The binder covers a surface of Methanosarcina pirin made mostly of β-strands, where backbone hydrogen-bonding groups lie among aromatic and aliphatic side chains, with polar loops at the margins. The binder is a 64-residue miniprotein that lays its own strands along the target's. All structures and binding outcomes here come from computation, not measurement.

Target sequence: MEITTIVLEGEITHEDNMGNRGVLGKEEVQCITTGRGIEHSEFNRGKEPLRFYQIWISPYKNNLEPAYSKKKFEPSGWKNRLLPLASGQGFEDALKINADVTIYRASLEKENKLHFNSKEGRFVFIYISNGELSVNGQSLRQGDQARFDEEETIHLETATSAELVLIDIPVNQVNI

Starting binder: MEIFKNLSDFVRAFYGPKKKYRLIILAPSSKDIENKSSYNEEKKKIKLEIKKDDGSKEKYEYVI

Here is the predicted structure of the unmutated complex.
Amino acid sequence: MEITTIVLEGEITHEDNMGNRGVLGKEEVQCITTGRGIEHSEFNRGKEPLRFYQIWISPYKNNLEPAYSKKKFEPSGWKNRLLPLASGQGFEDALKINADVTIYRASLEKENKLHFNSKEGRFVFIYISNGELSVNGQSLRQGDQARFDEEETIHLETATSAELVLIDIPVNQVNI
Amino acid sequence: MEIFKNLSDFVRAFYGPKKKYRLIILAPSSKDIENKSSYNEEKKKIKLEIKKDDGSKEKYEYVI
Repeated sequence: MEITTIVLEGEITHEDNMGNRGVLGKEEVQCITTGRGIEHSEFNRGKEPLRFYQIWISPYKNNLEPAYSKKKFEPSGWKNRLLPLASGQGFEDALKINADVTIYRASLEKENKLHFNSKEGRFVFIYISNGELSVNGQSLRQGDQARFDEEETIHLETATSAELVLIDIPVNQVNI
Repeated sequence: MEIFKNLSDFVRAFYGPKKKYRLIILAPSSKDIENKSSYNEEKKKIKLEIKKDDGSKEKYEYVI
């Protein structure tokens, strides 16, 4: 499995049986390649409420070597744009994952608009992590989600402010 | 476009083609204090155990 962890609020304490241990804070992203298996624990040992996404994606092949990576991203990098955080699609500044997937983050301000085109053979998932977001004219709030099939145009705007995670994943994962 | 309105769900799982799990997202509430997870590649199985503030446990199992 390829596991991407994104902390939205607070901090997460993690440990696993691969020898990885630490604290992951706001603005940090962690990627784990499990290989054949993992045991993983996550705790809120901070004083603040913890909010996070942990995204489990099947890799494009089996028997991968276990790996761990972590990167801090600046909020200015995802202000009014979709920033790749983790990808197997060759984005230079994203954490590398072993799947034909890109995970984006964005914050969106009033009077700003974004669009994303889902390609043939892709699903797109959008998670509203904060605020209010109009998605193709429909109002969504924190905790809401939209799913799009291939060849759809996705229009994003807000009357106030919003934060989101967008995941572009293949309809069919082909092992090479 | 499909819309899912769920402000209280902790774990979200999605089926790809042929009803196999493709994507699992943990979006826990601010009150959750401990999660344990495991993956076994041979069994293609994910197990999740979530311990909440009230001491209750929720268990999830997915075949991928």

Each mutant is compared with the parent sequence, meaning the best design so far. Substitutions are always in the binder.

## Mutant 1: strands one and four

What happens with leucine in place of Met1, valine in place of Glu2, histidine in place of Phe4 and leucine in place of Tyr39?

Prediction: Binding is weaker. Leu1 reaches less of the target's patch around Phe148, and Val2 trades a salt bridge with the target's Arg147 for packing. His4 and Leu39 keep their backbone hydrogen bonds but stop packing on the target's Gln145 and Trp56, respectively. These losses may add up, though none is isolated.

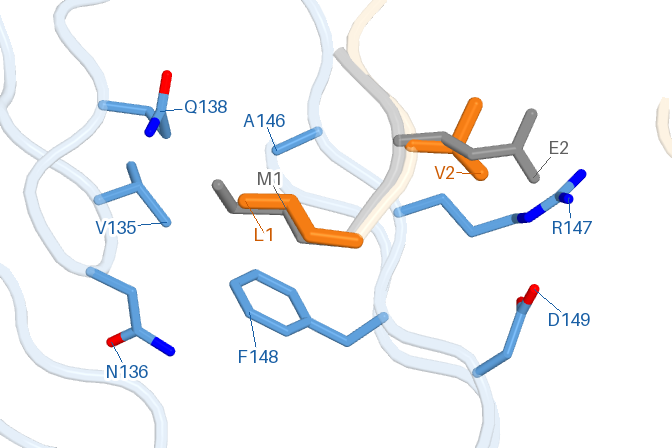
Leucine and valine in place of Met1 and Glu2 near the target's Arg147 and Phe148, with old side chains gray, new ones orange and target residues blue. Each close-up shows one of several predicted models, with close polar atoms joined by dashes; the text goes by what most predictions agree on, which may be fewer bonds.

## Mutant 2: positions 24 and 33

How does the binder fare with phenylalanine in place of Ile24 and tyrosine in place of Ile33?

Prediction: Affinity is about the same. Both keep their backbone hydrogen bonds, while Phe24 adds packing on the target's Trp56 and Tyr33 on its Glu42, Leu50 and Phe52. Contacts lost at binder residues Phe14 and Pro17 may offset this.

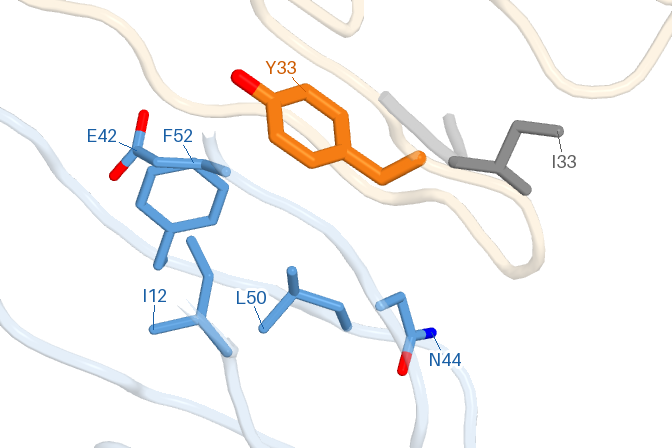
Tyrosine in place of Ile33, with the target's Glu42, Leu50 and Phe52.

## Mutant 3: position 6

What does arginine in place of Asn6 do?

Prediction: Binding hardly changes. Asn6, in the first strand, only grazes the target's Gly143 and Asp144. Arginine hydrogen-bonds to Asp144 through its backbone, but its positive charge finds no salt bridge.

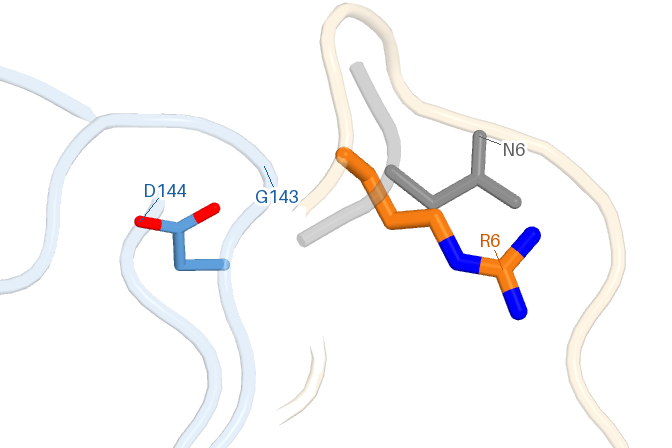
Arginine in place of Asn6, beside the target's Gly143 and Asp144.

## Mutant 4: the N-terminus

What about valine in place of Met1?

Prediction: Affinity holds steady. Methionine spreads over the target's Val135, Asn136, Gln138, Ala146 and Phe148, whereas the shorter valine packs only on Phe148. The extra reach apparently contributes little.

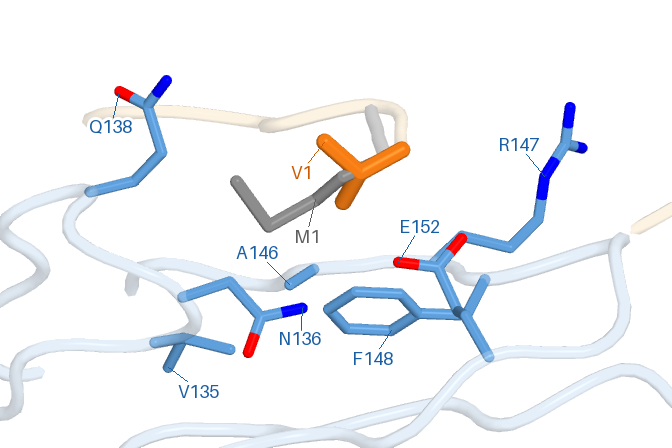
Valine in place of Met1, near the target's Val135, Gln138 and Phe148.

## Mutant 5: positions 14, 24, 41 and 46

What follows from leucine in place of Phe14, tyrosine in place of Ile24, tyrosine in place of Glu41 and valine in place of Ile46?

Prediction: The combination is computed to be unfavorable. Leu14 loses the phenyl ring's contacts with the target's Phe125, Tyr127 and Gln145. Tyr41 drops a hydrogen bond to the target's Asn63 backbone, and Val46 leaves the target's Met1, although Tyr24 gains packing on its Trp56. The missing ring is a plausible, unproven cause.

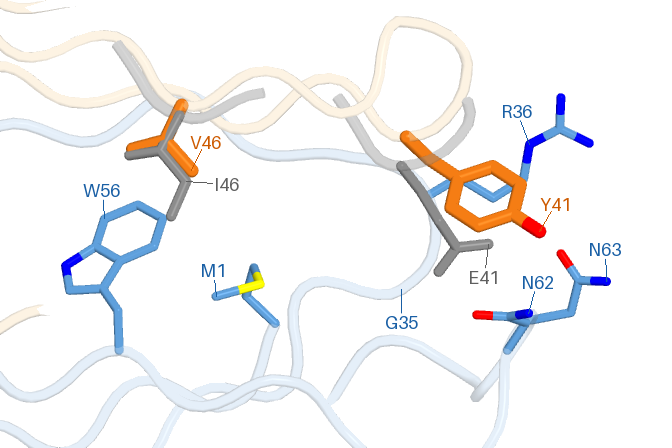
Tyrosine and valine in place of Glu41 and Ile46, with the target's Met1, Arg36, Trp56 and Asn63.

## Mutant 6: positions 23 and 39

What is the effect of methionine in place of Leu23 and asparagine in place of Tyr39?

Prediction: A large loss, and the binder can no longer be placed reliably on the target. In the parent sequence, Leu23 rests on the target's Ile57 and Phe125, and Tyr39 on its Met1 and Trp56. Small, polar asparagine may suit those greasy neighbors poorly, but there are no dependable new contacts to check.

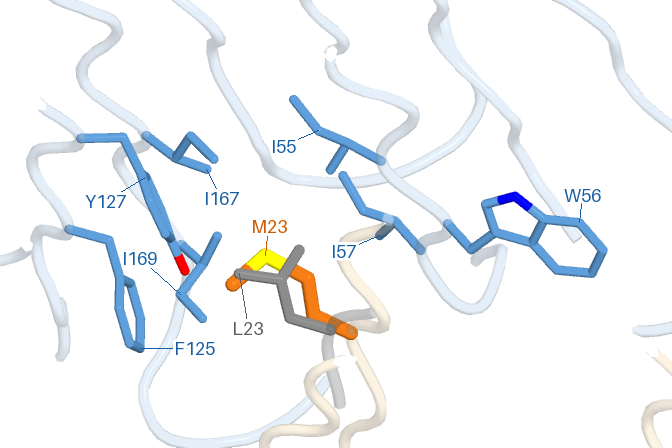
Methionine in place of Leu23, with the target's Ile57 and Phe125.

## Mutant 7: positions 28 and 46

Does anything change with tyrosine in place of Pro28 and threonine in place of Ile46?

Prediction: Binding stays roughly level. Tyr28 still packs on the target's Phe52 and, having the amide hydrogen that proline lacks, also pairs with its backbone. Thr46 keeps the target's Trp56 but loses its Met1.

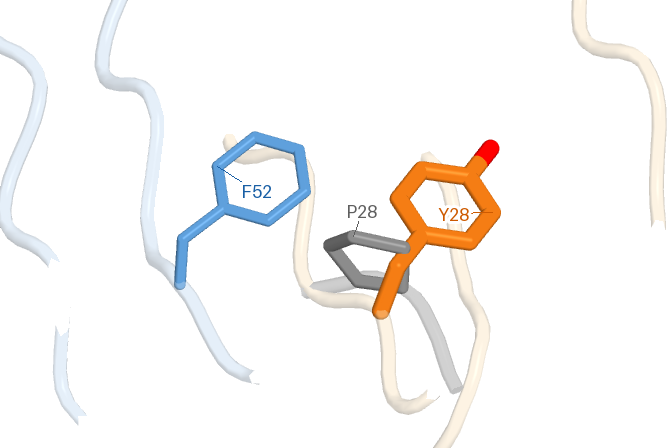
Tyrosine in place of Pro28, against the target's Phe52.

## Mutant 8: the end of strand three

What comes of glycine in place of Ser30?

Prediction: Affinity increases. Serine packs on the target's Pro49, while glycine makes a backbone hydrogen bond with the target's Leu50, on which the binder's Ile33 now also packs. Glycine's flexibility probably lets strand pairing continue where the chain turns. This mutant becomes the parent sequence.

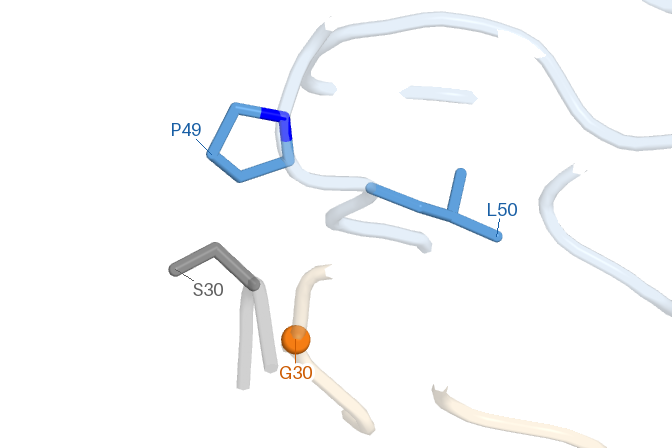
Glycine in place of Ser30, beside the target's Pro49 and Leu50.

## Mutant 9: positions 22 and 37

How do tyrosine in place of Arg22 and glycine in place of Ser37 affect the complex?

Prediction: The mutant binds more tightly. Position 22 stays paired with the backbone of the target's Ser58, but its side chain shifts from the target's polar Gln173 to nonpolar Ile169, a natural partner for a ring. Gly37 keeps backbone pairing with the target's His40 while giving up serine's other contacts with His40 and Trp56. Either could be responsible, and both are carried forward.

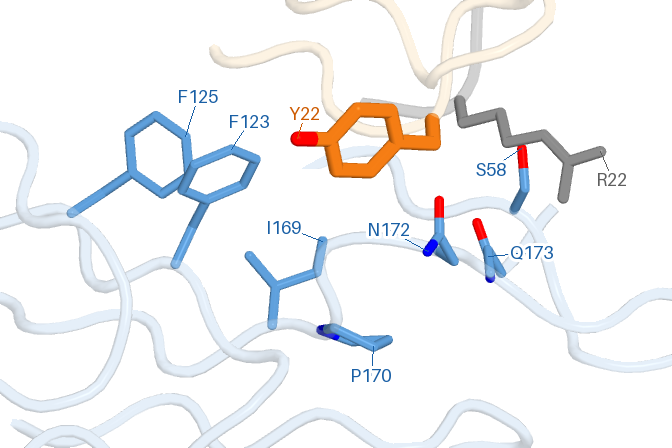
Tyrosine in place of Arg22, with the target's Ser58, Ile169 and Gln173.

## Mutant 10: two loops

What happens with arginine in place of Leu7 and serine in place of Glu41?

Prediction: There is no clear change. Position 7 has no lasting target contact in either this mutant or its parent. Ser41 loses the target's Asn62 and Asn63 but stays paired with its Arg36 and adds a hydrogen bond to that backbone, perhaps an even trade.

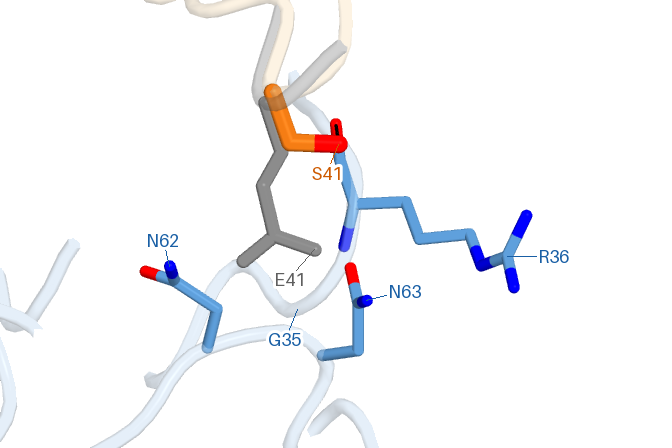
Serine in place of Glu41, near the target's Arg36, Asn62 and Asn63.

## Mutant 11: strands one to three

What results from valine in place of Glu2, tyrosine in place of Phe14, threonine in place of Tyr21 and leucine in place of Pro28?

Prediction: Binding is stronger. Tyr14 keeps a ring on the target's Phe125, reaches its Val174 and hydrogen-bonds to its Tyr127. Val2 again swaps the salt bridge with the target's Arg147 for packing, while Thr21 and Leu28 preserve the existing contacts with the target's Ser58 and Phe52. Tyr14 is an appealing explanation, but it is not tested alone. All four enter the parent sequence.

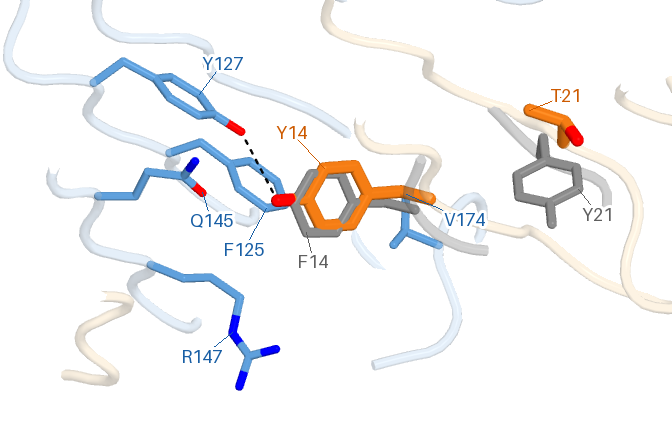
Tyrosine and threonine in place of Phe14 and Tyr21, with the target's Phe125, Tyr127 and Val174.

## Mutant 12: positions 3, 34, 36 and 48

What about valine in place of Ile3, glycine in place of Glu34, arginine in place of Lys36 and glutamate in place of Leu48?

Prediction: Affinity is essentially unchanged. Val3 keeps the target's Leu140 but loses its Gln138, and Gly34 all but leaves its Phe43. Arg36 now packs on the target's Ser41 and Phe43, and Glu48 hydrogen-bonds to its His40 while still touching Trp56. Gains and losses may cancel.

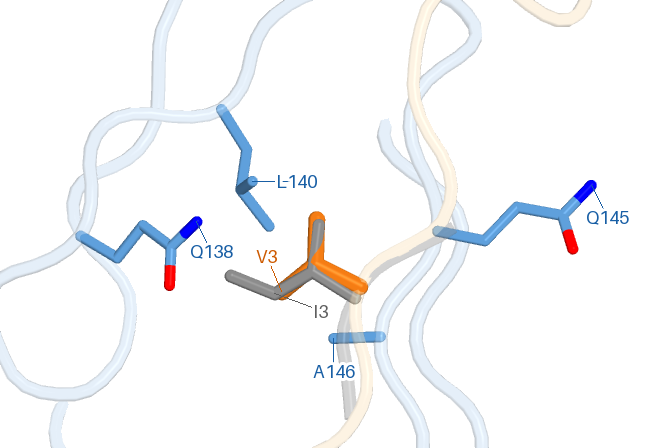
Valine in place of Ile3, with the target's Gln138 and Leu140.

## Mutant 13: position 38

Does alanine in place of Ser38 matter?

Prediction: The effect is neutral. Both small residues in the fourth strand merely brush the target's Ile38, Glu39 and Trp56, so the serine hydroxyl seems dispensable.

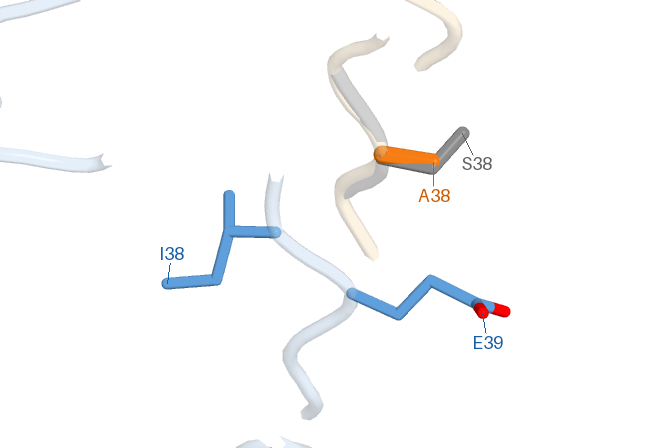
Alanine in place of Ser38, near the target's Ile38 and Glu39.

## Mutant 14: positions 3, 10, 27 and 46

How does the binder respond to threonine in place of Ile3, arginine in place of Phe10, leucine in place of Ala27 and asparagine in place of Ile46?

Prediction: Affinity decreases sharply. Thr3 loses the target's Gln138 and Leu140, Arg10 loses its Tyr127, and Asn46 leaves its Trp56 and scarcely meets its Met1. Leu27 spreads from the target's Tyr53 onto Arg51, Phe52 and Tyr127, while the binder's Tyr14 loses its hold on that aromatic patch. Polar groups at nonpolar sites are likely costly, and the bulkier leucine may also crowd its neighbors.

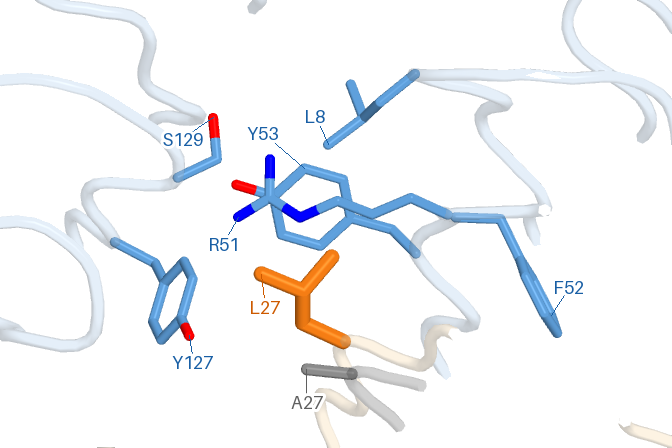
Leucine in place of Ala27, among the target's Arg51, Phe52, Tyr53 and Tyr127.

## Mutant 15: position 34

What does aspartate in place of Glu34 do?

Prediction: Binding is about as strong as before. The shorter acid largely withdraws from the target's Phe43, suggesting that this contact is worth little.

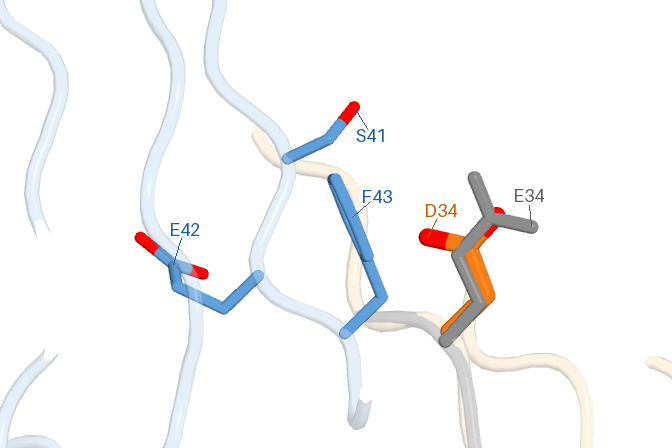
Aspartate in place of Glu34, beside the target's Ser41, Glu42 and Phe43.

## Mutant 16: position 41

What is the effect of glutamine in place of Glu41?

Prediction: Neither a gain nor a loss. Glutamine keeps the loop's contacts with the target's Arg36, Asn62 and Asn63 and adds a hydrogen bond to Asn63, though the binder's Glu42 loses its salt bridge with Arg36. A charge at position 41 appears unnecessary.

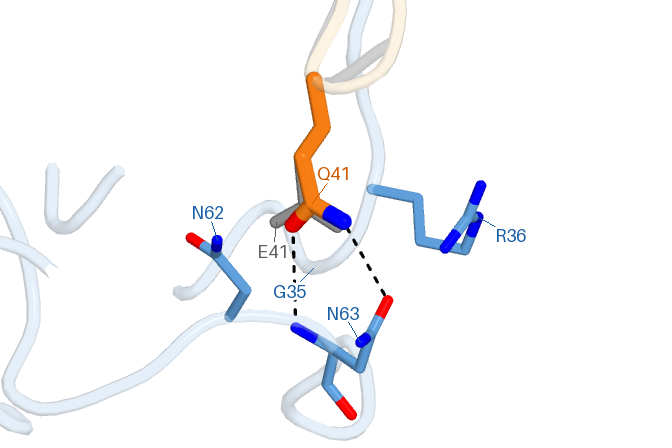
Glutamine in place of Glu41, with the target's Arg36, Asn62 and Asn63.

## Mutant 17: position 39

How does phenylalanine in place of Tyr39 compare?

Prediction: The two bind about equally well. Either ring packs on the target's Met1, Arg36 and Gly37 while the backbone pairs with its Ile38, so the hydroxyl seems to add little.

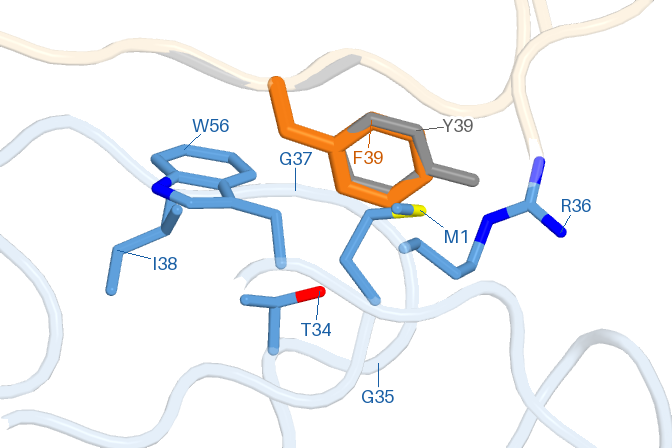
Phenylalanine in place of Tyr39, with the target's Met1, Arg36, Gly37 and Ile38.

## Mutant 18: entering strand four

What follows from arginine in place of Lys31 and proline in place of Glu34?

Prediction: The mutant binds more weakly. Arg31 keeps its backbone hydrogen bond to the target's Asn44 and adds contacts with its Lys47 and Pro49. Pro34 hardly reaches the target's Phe43, and the binder's Asn35 loses contacts with the target's Glu42, Phe52 and Gln54. Since glycine and aspartate are tolerated at position 34, proline's rigid backbone may be distorting the strand, though arginine cannot be ruled out.

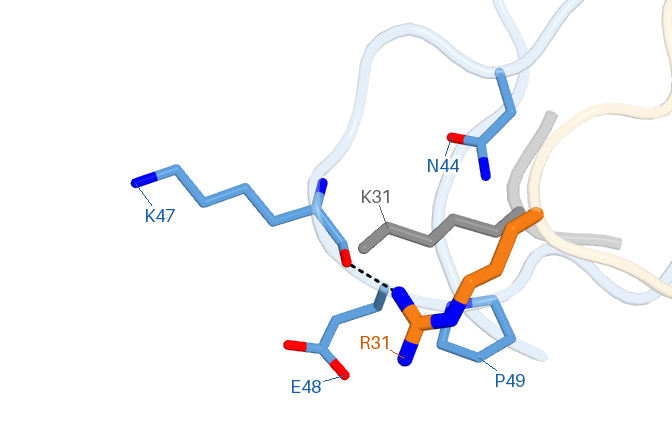
Arginine in place of Lys31, near the target's Asn44, Lys47 and Pro49.

## What this target wants

The best design is mutant 11, which combines Val2, Tyr14, Thr21, Tyr22, Leu28, Gly30 and Gly37. It is predicted to bind far more tightly than the starting binder, with a confidently modelled interface.

Final binder: MVIFKNLSDFVRAYYGPKKKTYLIILALSGKDIENKGSYNEEKKKIKLEIKKDDGSKEKYEYVI

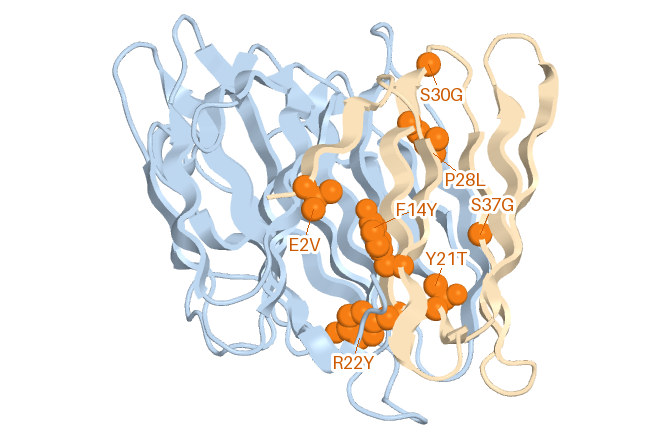
The final complex, with the target pale blue, the binder pale orange and side chains that differ from the start as orange spheres.

Above all, the predictions favor continuous backbone pairing. The binder's first strand pairs with the target's Gln145 and Arg147, its third with the stretch from Leu50 to Ser58, and its fourth with Ile38, His40 and Glu42. Glycine at binder position 30 extends this pairing and is the only substitution predicted to help by itself.

On that framework, they favor aromatic rings at binder positions 10, 14 and 22, facing the target's Tyr127, Phe125 and Ile57, and either ring at position 39 against the target's Met1. Nonpolar side chains suit binder positions 3 and 46, beside the target's Leu140 and Trp56, although threonine is tolerated at 46. These preferences rest largely on combined substitutions. Binder positions 1, 6, 7, 38 and 41 are more forgiving.

The predictions argue against putting polar residues at several nonpolar sites at once, removing the rings at binder positions 10, 14 or 39, and placing proline at position 34. Extra contacts alone often bring no predicted gain.